Mutating an antibody Fv against a Mobiluncus nucleotidyltransferase

We begin with an antibody Fv, a heavy chain (HC) paired with a light chain (LC), sitting across one face of a nucleotidyltransferase from Mobiluncus. Every structure and every verdict on binding here comes from computation, and none is measured.

The target: MQERLLRPLQEKPRETLKRNLDKVRAFLDCAHVTHPRVFGSVAQGEDRVDSDIDFLVVLPEGIGLMGKNRIREGLEDILGVPVDVVSDTPFTAGALDQARSEAVELGRIA

The starting design: VH: EVQLVESGGGLIQPGGSLRLSCAASGLTIGIYAMHWVRQAPGKGLEWVSVLDQDGSSYYADSVKGRFTISRNNSKNTLYLQMNSLRAEDTAIYYCARLKATRLDSWGQGTLVTVSS VL: DIQMTQSPSSVSASVGDRVTITCRASQGISYYLAWYQQKPGKAPQLLIYAASYRHSGVPPRFSGSGSGTDFTLTITSLQPEDFASYYCQQSYQYVPLTFGGGTKVEIK

Folding the sequences together gives this model.
Amino acid sequence: MQERLLRPLQEKPRETLKRNLDKVRAFLDCAHVTHPRVFGSVAQGEDRVDSDIDFLVVLPEGIGLMGKNRIREGLEDILGVPVDVVSDTPFTAGALDQARSEAVELGRIA
Amino acid sequence: EVQLVESGGGLIQPGGSLRLSCAASGLTIGIYAMHWVRQAPGKGLEWVSVLDQDGSSYYADSVKGRFTISRNNSKNTLYLQMNSLRAEDTAIYYCARLKATRLDSWGQGTLVTVSS
Amino acid sequence: DIQMTQSPSSVSASVGDRVTITCRASQGISYYLAWYQQKPGKAPQLLIYAASYRHSGVPPRFSGSGSGTDFTLTITSLQPEDFASYYCQQSYQYVPLTFGGGTKVEIK
């Protein structure tokens, strides 16, 4: 299935995410991705129609760069909006502090 | 403001070694895939290496075994250790951040000249 | 590896002209294509990503189109600051990322 069209949208990515939340959760469950949150402009309510959606997630062990890219592509296919995927890993020595402090669970996006 | 600043370039003889640094401000390098891209004088852009968030590293075939990408997250600095340098490694070396599918932030580059 | 073939290699144009640059991938890359502008003596700067999305601050005279294997960057009314080199880049495969050979846009 798919069409996949990354075209400029008239709605903010936050609204796009809310409309597709069930599909996003199902995809992430199938990919063994856990604890999905968003951060950045979508989480702060500052997103514009041209904003990315920034996900903070726990990835399957050993997934690598190409595996992470496949998850990002899958989210983009569902959402039609550019997506970034950041791994929530304990080995990043504080680099994730801001993303973690901003992060909002998918079910709590206003 | 995002800023990437490369340093460590210079003139070196073939077979020599250099370490390039890329100091970042306004972004946290430890949460992004960070790339080195080079440009030989008068030529196009050539991908060199990537360091992913999880510490996985990958290299162009032309530099594999000679170059090592690394970072220090507490200094917010990316490195490229270049060993066994050859004349064809002469280029401006840029560091760049991958955000989603694009290199959205680039440094101004540092020149490496490999000549006898 | 995915080869990116960019044409033309150079173009001479006047202010106000419409300039079209093309990029062809050696295999399907969906919409995973970016365009960069590089002014003489400067680093590349992102113009277009995901084939058609303008990066923040990029004027609307720049537009990108295409999907699959064939992509186009169009400048609809060339300005003096647009005389530069332009590169496409695929990000369908990240290892390696590959760039087109570049297009130099020069004053006629």

Numbering runs sequentially along each chain, with no antibody scheme. In CDR-H3, HC Lys99 and Arg102 form salt bridges with an acidic patch, target Asp52, Asp54 and Asp84. CDR-H2 meets target Leu65, Lys68 and Ser87, while CDR-H1 rests on target Ala95 and Leu96. The LC covers the target's N-terminal loop around Leu6, and its tyrosines line the helix carrying target Asn69, Glu73 and Glu76. Each variant is made from the running best and compared with it.

Variant 1. We start with LC Tyr53Arg. Predicted affinity for the target: greatly improved. In CDR-L2, the tyrosine packs on target Leu6, Arg7 and Pro82 and hydrogen-bonds to the backbone of Arg7 and Gly80. Arginine keeps Leu6 and the Arg7 backbone bond, gives up the rest and reaches Leu9. Elsewhere, HC Asn73 settles against target Ala95. The long aliphatic stem may suit these leucines, but the positive tip lies near target Arg7, and the contacts do not fully explain so large a gain. This becomes the running best.

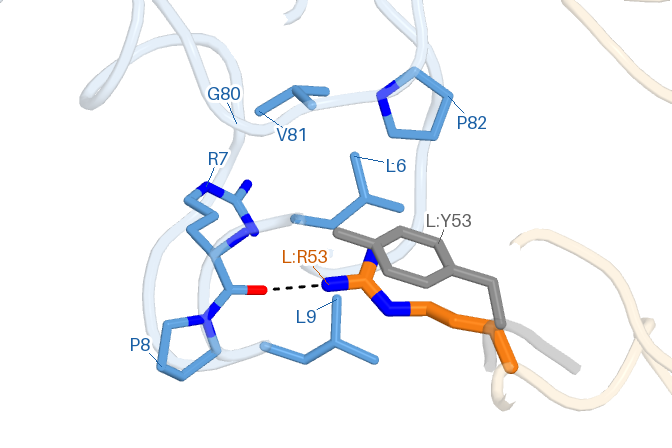
LC Tyr53Arg beside target Leu6, Arg7, Leu9 and Pro82, with the old side chain gray, the new one orange and target residues blue. The close-ups each come from a single predicted structure, whose polar contacts are dashed; the text follows the consensus of the predictions, so the two can differ.

Variant 2. The LC Ser30Met variant is predicted to bind about as strongly as the running best. This CDR-L1 serine only grazes target Arg4. Methionine packs on Met1 and Arg4, while LC Ala50 loses target Leu6. Packing against a chain end, which is often mobile, may be worth little. We keep serine.

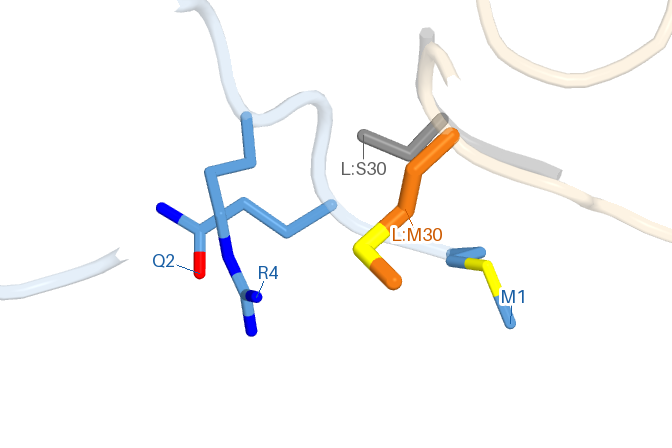
LC Ser30Met with target Met1, Gln2 and Arg4.

Variant 3. The HC Gln53Asn variant is expected to gain affinity. In CDR-H2, glutamine packs on target Val86 and Ser87 and bonds to the Ser87 backbone. Asparagine, one methylene shorter, keeps the Ser87 contacts and trades Val86 for a hydrogen bond to target Lys68. The shorter amide seems well placed to link strand and helix. HC Tyr58 also gains a bond to the target Leu65 backbone, and HC Asn73 meets target Thr92, though HC Ile31 leaves target Ala95. We carry this mutation forward.

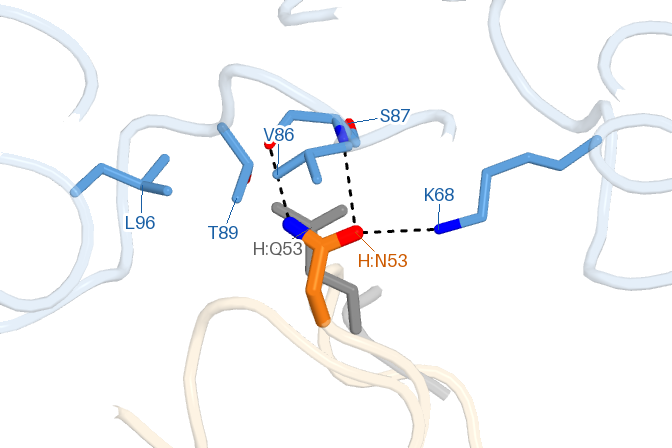
HC Gln53Asn with target Lys68, Val86 and Ser87.

Variant 4. Next is LC Ser30Asn. Predicted affinity: maintained. Serine brushes target Arg4, and asparagine brushes Gln2 and Arg4. The amide finds no firm partner at this edge, so the running best stands.

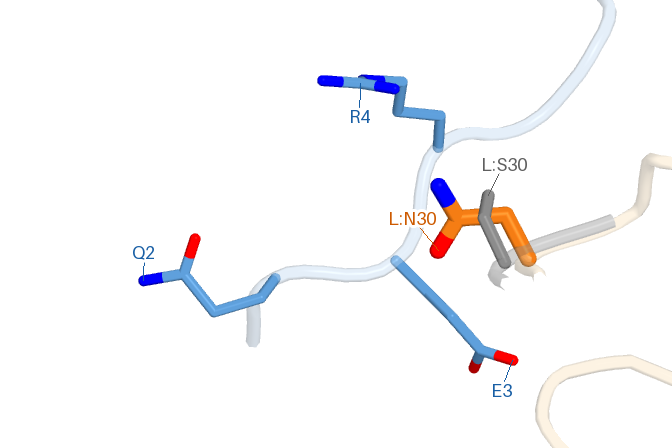
LC Ser30Asn with target Gln2, Glu3 and Arg4.

Variant 5. The variant pairing HC Thr101Lys with LC Val95Ile probably binds as strongly, according to the model. In CDR-H3, threonine hardly reaches target Arg72; lysine packs on it, bonds to Asn69 and forms a salt bridge with Glu73. In CDR-L3, isoleucine firms up valine's faint contact with target Leu65. But the new lysine sits near the like charge of Arg72, and HC Lys99 loses its bridge to target Asp84. Gains and losses may cancel, and neither mutation is kept.

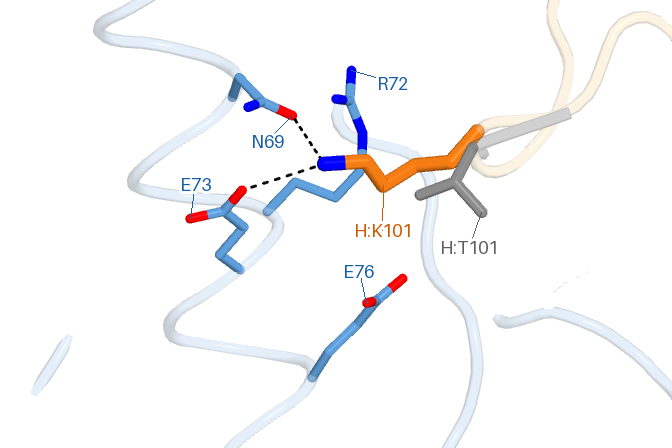
HC Thr101Lys with target Asn69, Arg72 and Glu73.

Variant 6. The LC Tyr32Glu variant is predicted to keep the affinity of the running best. The CDR-L1 tyrosine packs on target Glu73 and bonds to Glu76. Glutamate instead forms salt bridges with target Arg4 and Arg72, but lies close to Glu76. On a surface of mixed charge, attraction plausibly comes with offsetting repulsion. Tyrosine stays.

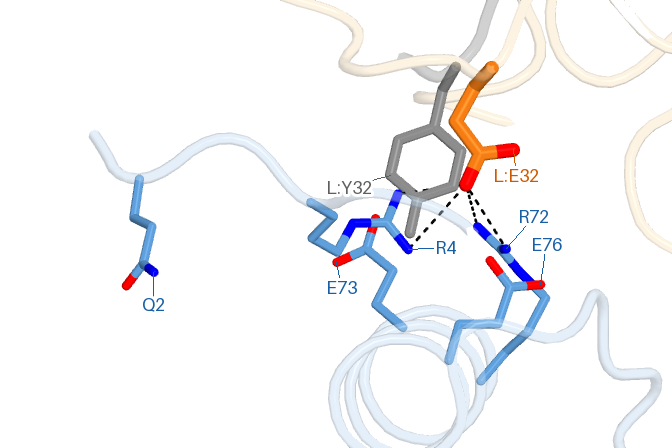
LC Tyr32Glu with target Arg4, Arg72, Glu73 and Glu76.

Variant 7. Now LC Tyr92Asp. Modelled affinity: about the same. This CDR-L3 tyrosine skims target Met66, Asn69 and Glu73. Aspartate makes backbone hydrogen bonds with Asn69 and Arg70 and a salt bridge with Arg70, while approaching the negative Glu73. Again a new charge meets neighbors of both signs, which may explain the draw. We leave it behind.

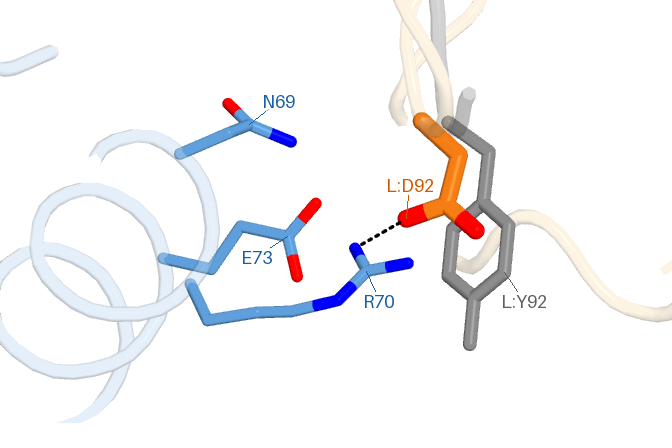
LC Tyr92Asp with target Asn69, Arg70 and Glu73.

Variant 8. The variant combining HC Asn53Thr and LC Arg53Asn is predicted to bind far less strongly. Beforehand, HC Asn53 links target Lys68 and Ser87, and LC Arg53 lies on target Leu6 and Leu9. Afterward, the model cannot place the antibody reliably, so we have no new contacts to read. Both replacements have less reach, which could loosen both sites, but we cannot apportion the loss. Both are dropped.

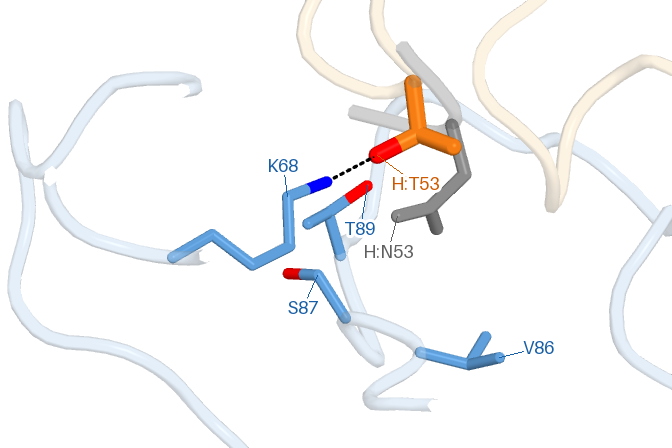
HC Asn53Thr with target Lys68, Val86 and Ser87.

Variant 9. The variant with LC Ser30Thr and LC Tyr92Trp is expected to hold its affinity. Threonine, like serine, only skirts target Arg4, and now Glu3 too. Tryptophan stays as loosely placed as tyrosine, near target Arg4, Asn69 and Glu73, while LC Tyr94 loses its bond to Asn69. The added bulk apparently finds nothing to fill, and the running best is unchanged.

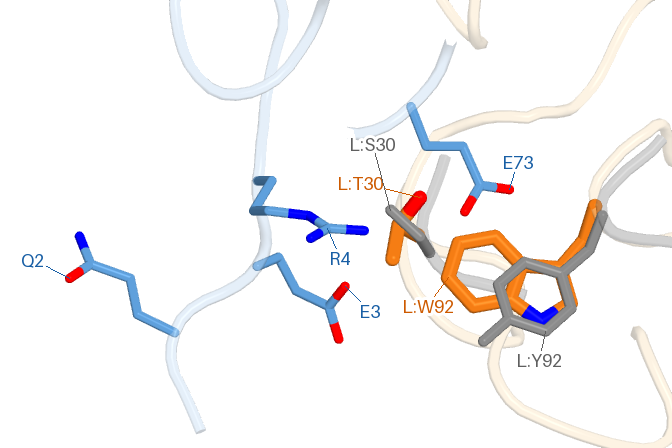
LC Tyr92Trp and LC Ser30Thr with target Glu3, Arg4 and Glu73.

Variant 10. Here we have HC Asp52Ile with LC Ser30Val. Predicted affinity: worsened. The CDR-H2 aspartate packs on target Leu65 and forms a salt bridge with Lys68. Isoleucine keeps only the packing, and HC Tyr58 loses its bond to the Leu65 backbone. Valine remains marginal near target Arg4. New packing by LC Tyr32 and Val95 evidently does not compensate. A bulky hydrophobe beside target Lys68 is a plausible cause, though the pair does not isolate it. Neither is kept.

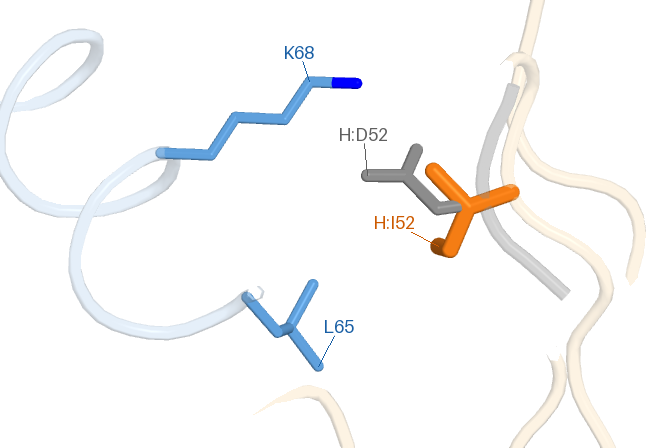
HC Asp52Ile with target Leu65 and Lys68.

Variant 11. The variant joining HC Tyr32Lys and LC Tyr94Pro probably binds more strongly, by the model's estimate. In CDR-H1, tyrosine scarcely meets target Asp84, whereas lysine packs on it and forms salt bridges with Asp54 and Asp84. HC Lys99 meanwhile loses its bridges to target Asp52 and Asp54, so this is partly a handover. In CDR-L3, proline gives up tyrosine's bond to target Asn69, keeps the packing on Leu65 and Asn69, and adds Met66. HC Ile31, Asp52 and Thr101 also gain packing. A cation suits the acidic patch and a compact ring suits the hydrophobic end of the helix, so either could contribute. Both enter the running best.

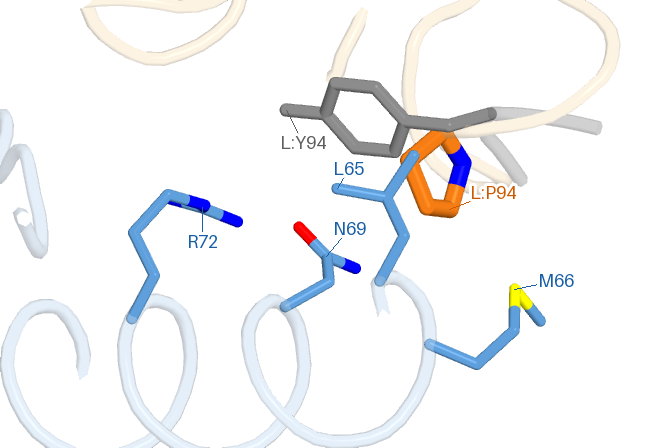
LC Tyr94Pro with target Leu65, Met66 and Asn69.

Variant 12. The LC Ser30Thr variant, this time alone, is predicted to match the running best in affinity. Serine's faint touch on target Arg4 gives way to no lasting contact, suggesting that it contributes little. Serine remains.

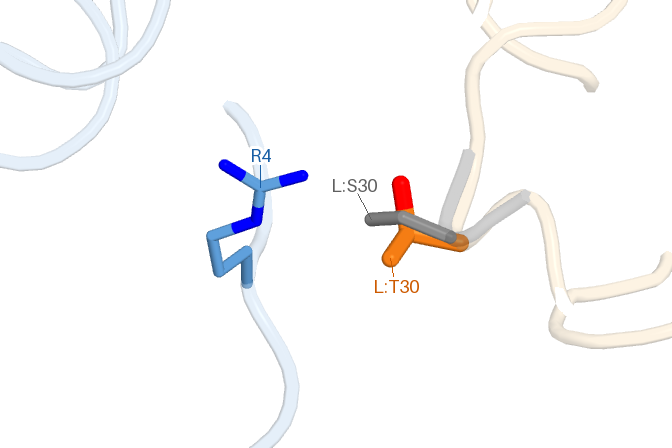
LC Ser30Thr with target Arg4.

Variant 13. We turn to HC Lys99Arg with LC Tyr31Glu. Computed affinity: maintained. Arginine packs on target Asp52 just as lysine does. In CDR-L1, tyrosine packs on target Arg4, Leu5, Leu6 and Glu76 and bonds to Glu76. Glutamate lets go of Leu6 and Glu76, but gains a salt bridge with Arg4 and a bond to the Leu5 backbone. Other binder residues gain contacts on that loop and lose them at target Arg72. It looks like an even exchange, and we keep neither.

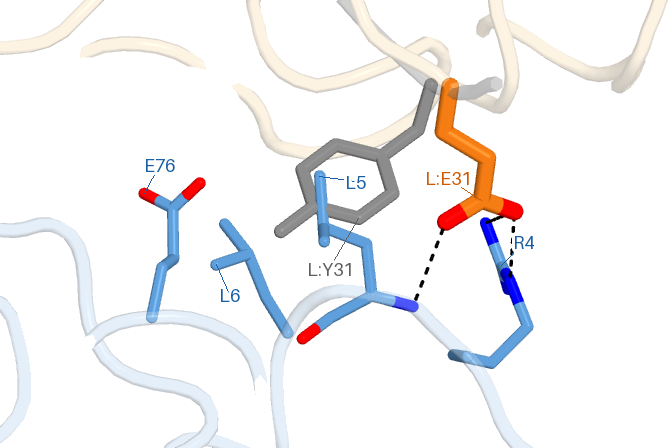
LC Tyr31Glu with target Arg4, Leu5, Leu6 and Glu76.

Variant 14. The LC Ser30Gly variant likely binds as strongly, in the model. Removing the side chain ends the slight contact with target Arg4 at no apparent cost, as we would expect at the rim. The running best stands.

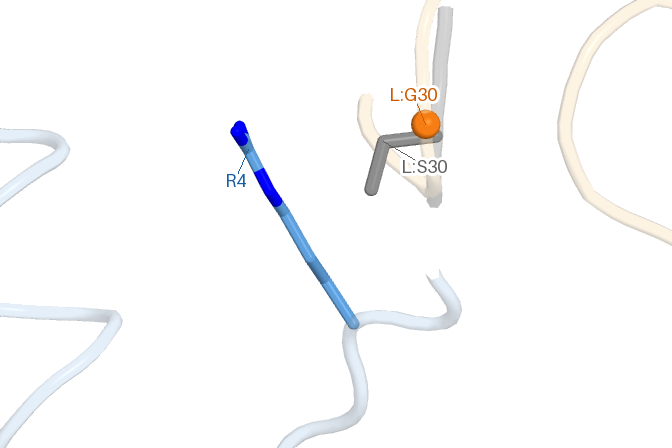
LC Ser30Gly with target Arg4.

Variant 15. The HC Thr101Asn variant is expected to retain the affinity of the running best. Threonine now packs on target Arg72, and asparagine, similarly small and polar, does likewise. HC Ala100 gains packing on target Asp52 and Pro82, while HC Ile31, HC Lys99 and LC Tyr31 each lose some. Threonine stays.

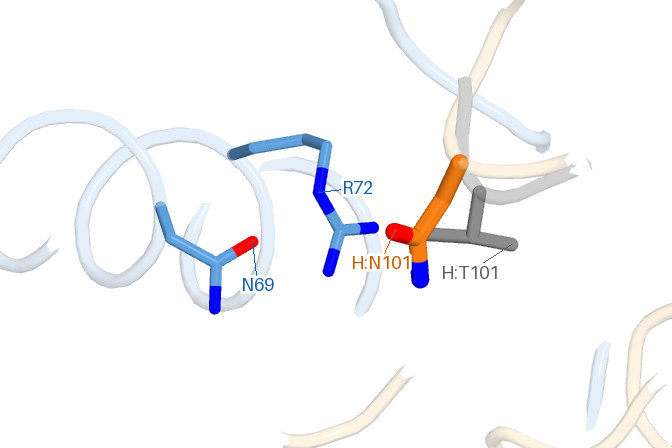
HC Thr101Asn with target Asn69 and Arg72.

Variant 16. Next come HC Gly30Ala and HC Tyr58Asn together. Predicted affinity: essentially unchanged. In CDR-H1, alanine hovers near target Ala95 and Leu96, as glycine does. In CDR-H2, asparagine loses tyrosine's packing and backbone bond at target Leu65, and LC Pro94 and Val95 lose that leucine too. The contacts do not explain why this costs so little. Neither mutation goes forward.

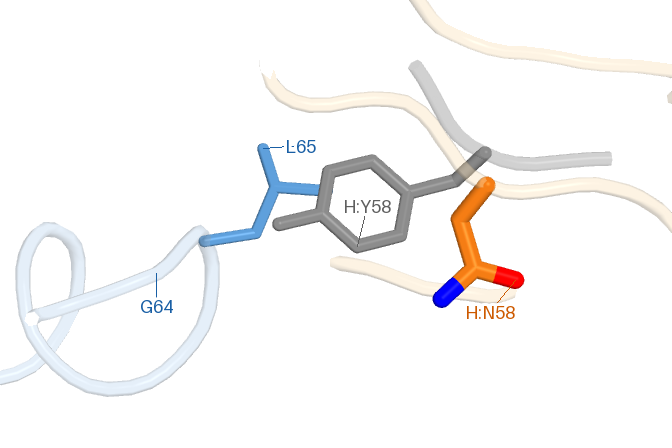
HC Tyr58Asn with target Gly64 and Leu65.

Variant 17. The LC Tyr92Arg variant is modelled as binding about as strongly. Where tyrosine only skims target Asn69 and Glu73, arginine makes a backbone hydrogen bond with Asn69 and both packs and pairs with Glu73. However, LC Tyr31 loses packing on target Glu76, LC Tyr32 its bond to target Arg72, and HC Ile31 its contact with target Leu96. These losses may offset the bridge, and tyrosine is retained.

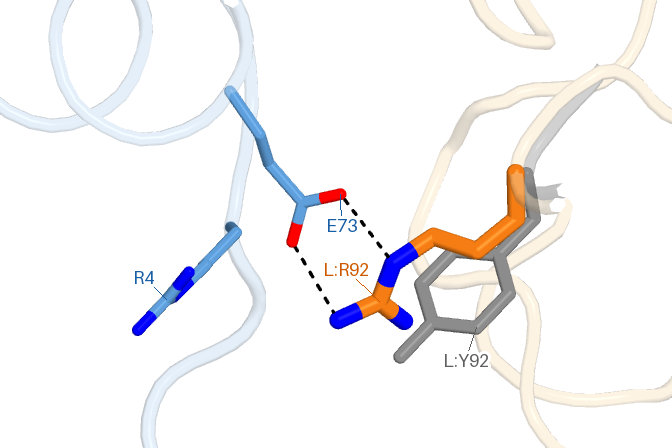
LC Tyr92Arg with target Arg4 and Glu73.

Variant 18. The HC Asp52Thr variant is predicted to keep its affinity. Aspartate packs on target Leu65 and Lys68 and pairs with Lys68; threonine merely brushes Leu65. The salt bridge therefore looks dispensable here. The decline in variant 10 may owe more to isoleucine's hydrophobic bulk, the accompanying valine or the earlier background. Aspartate stays.

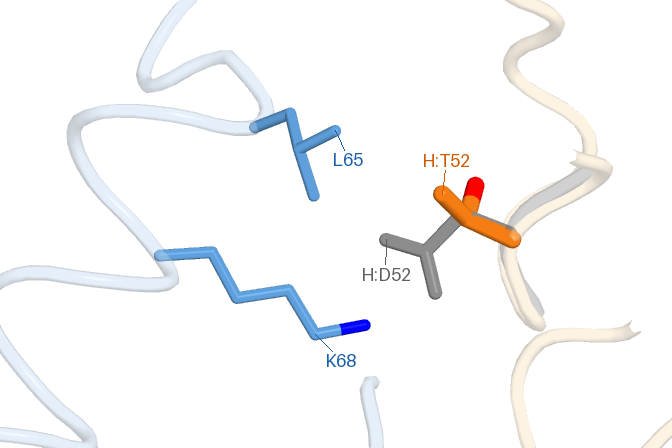
HC Asp52Thr with target Leu65 and Lys68.

The overall best is variant 11, carrying LC Tyr53Arg, HC Gln53Asn, HC Tyr32Lys and LC Tyr94Pro. It is predicted to bind far more strongly than the start, with a confidently modelled interface.

Its sequence: VH: EVQLVESGGGLIQPGGSLRLSCAASGLTIGIKAMHWVRQAPGKGLEWVSVLDNDGSSYYADSVKGRFTISRNNSKNTLYLQMNSLRAEDTAIYYCARLKATRLDSWGQGTLVTVSS VL: DIQMTQSPSSVSASVGDRVTITCRASQGISYYLAWYQQKPGKAPQLLIYAASRRHSGVPPRFSGSGSGTDFTLTITSLQPEDFASYYCQQSYQPVPLTFGGGTKVEIK

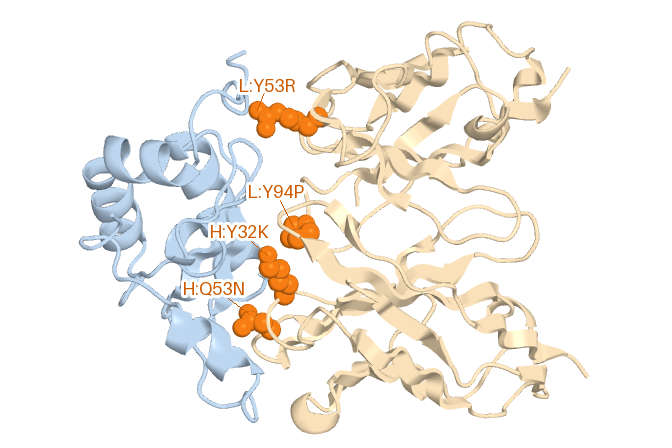
The whole final complex, with the target pale blue, the binder pale orange and side chains that differ from the start as orange spheres.

So what does this target want? The predictions favor a long side chain, arginine, at LC 53, lying across target Leu6 and Leu9 and bonding to the Arg7 backbone. They favor a short amide at HC 53, between target Lys68 and Ser87. They also favor, as a pair, lysine at HC 32 against target Asp54 and Asp84, and proline at LC 94 against target Leu65 and Met66. Around these, HC Arg102 pairs with target Asp52, and LC Tyr31 and Tyr32 bond to target Glu76.

The predictions argue against shortening both position 53 side chains together and, more tentatively, against a bulky hydrophobe at HC 52, where small polar residues serve. They offer no reward for varying LC 30 or LC 92, or for adding charges along the mixed surface of target Arg70, Arg72, Glu73 and Glu76, where new salt bridges repeatedly leave predicted affinity where it was.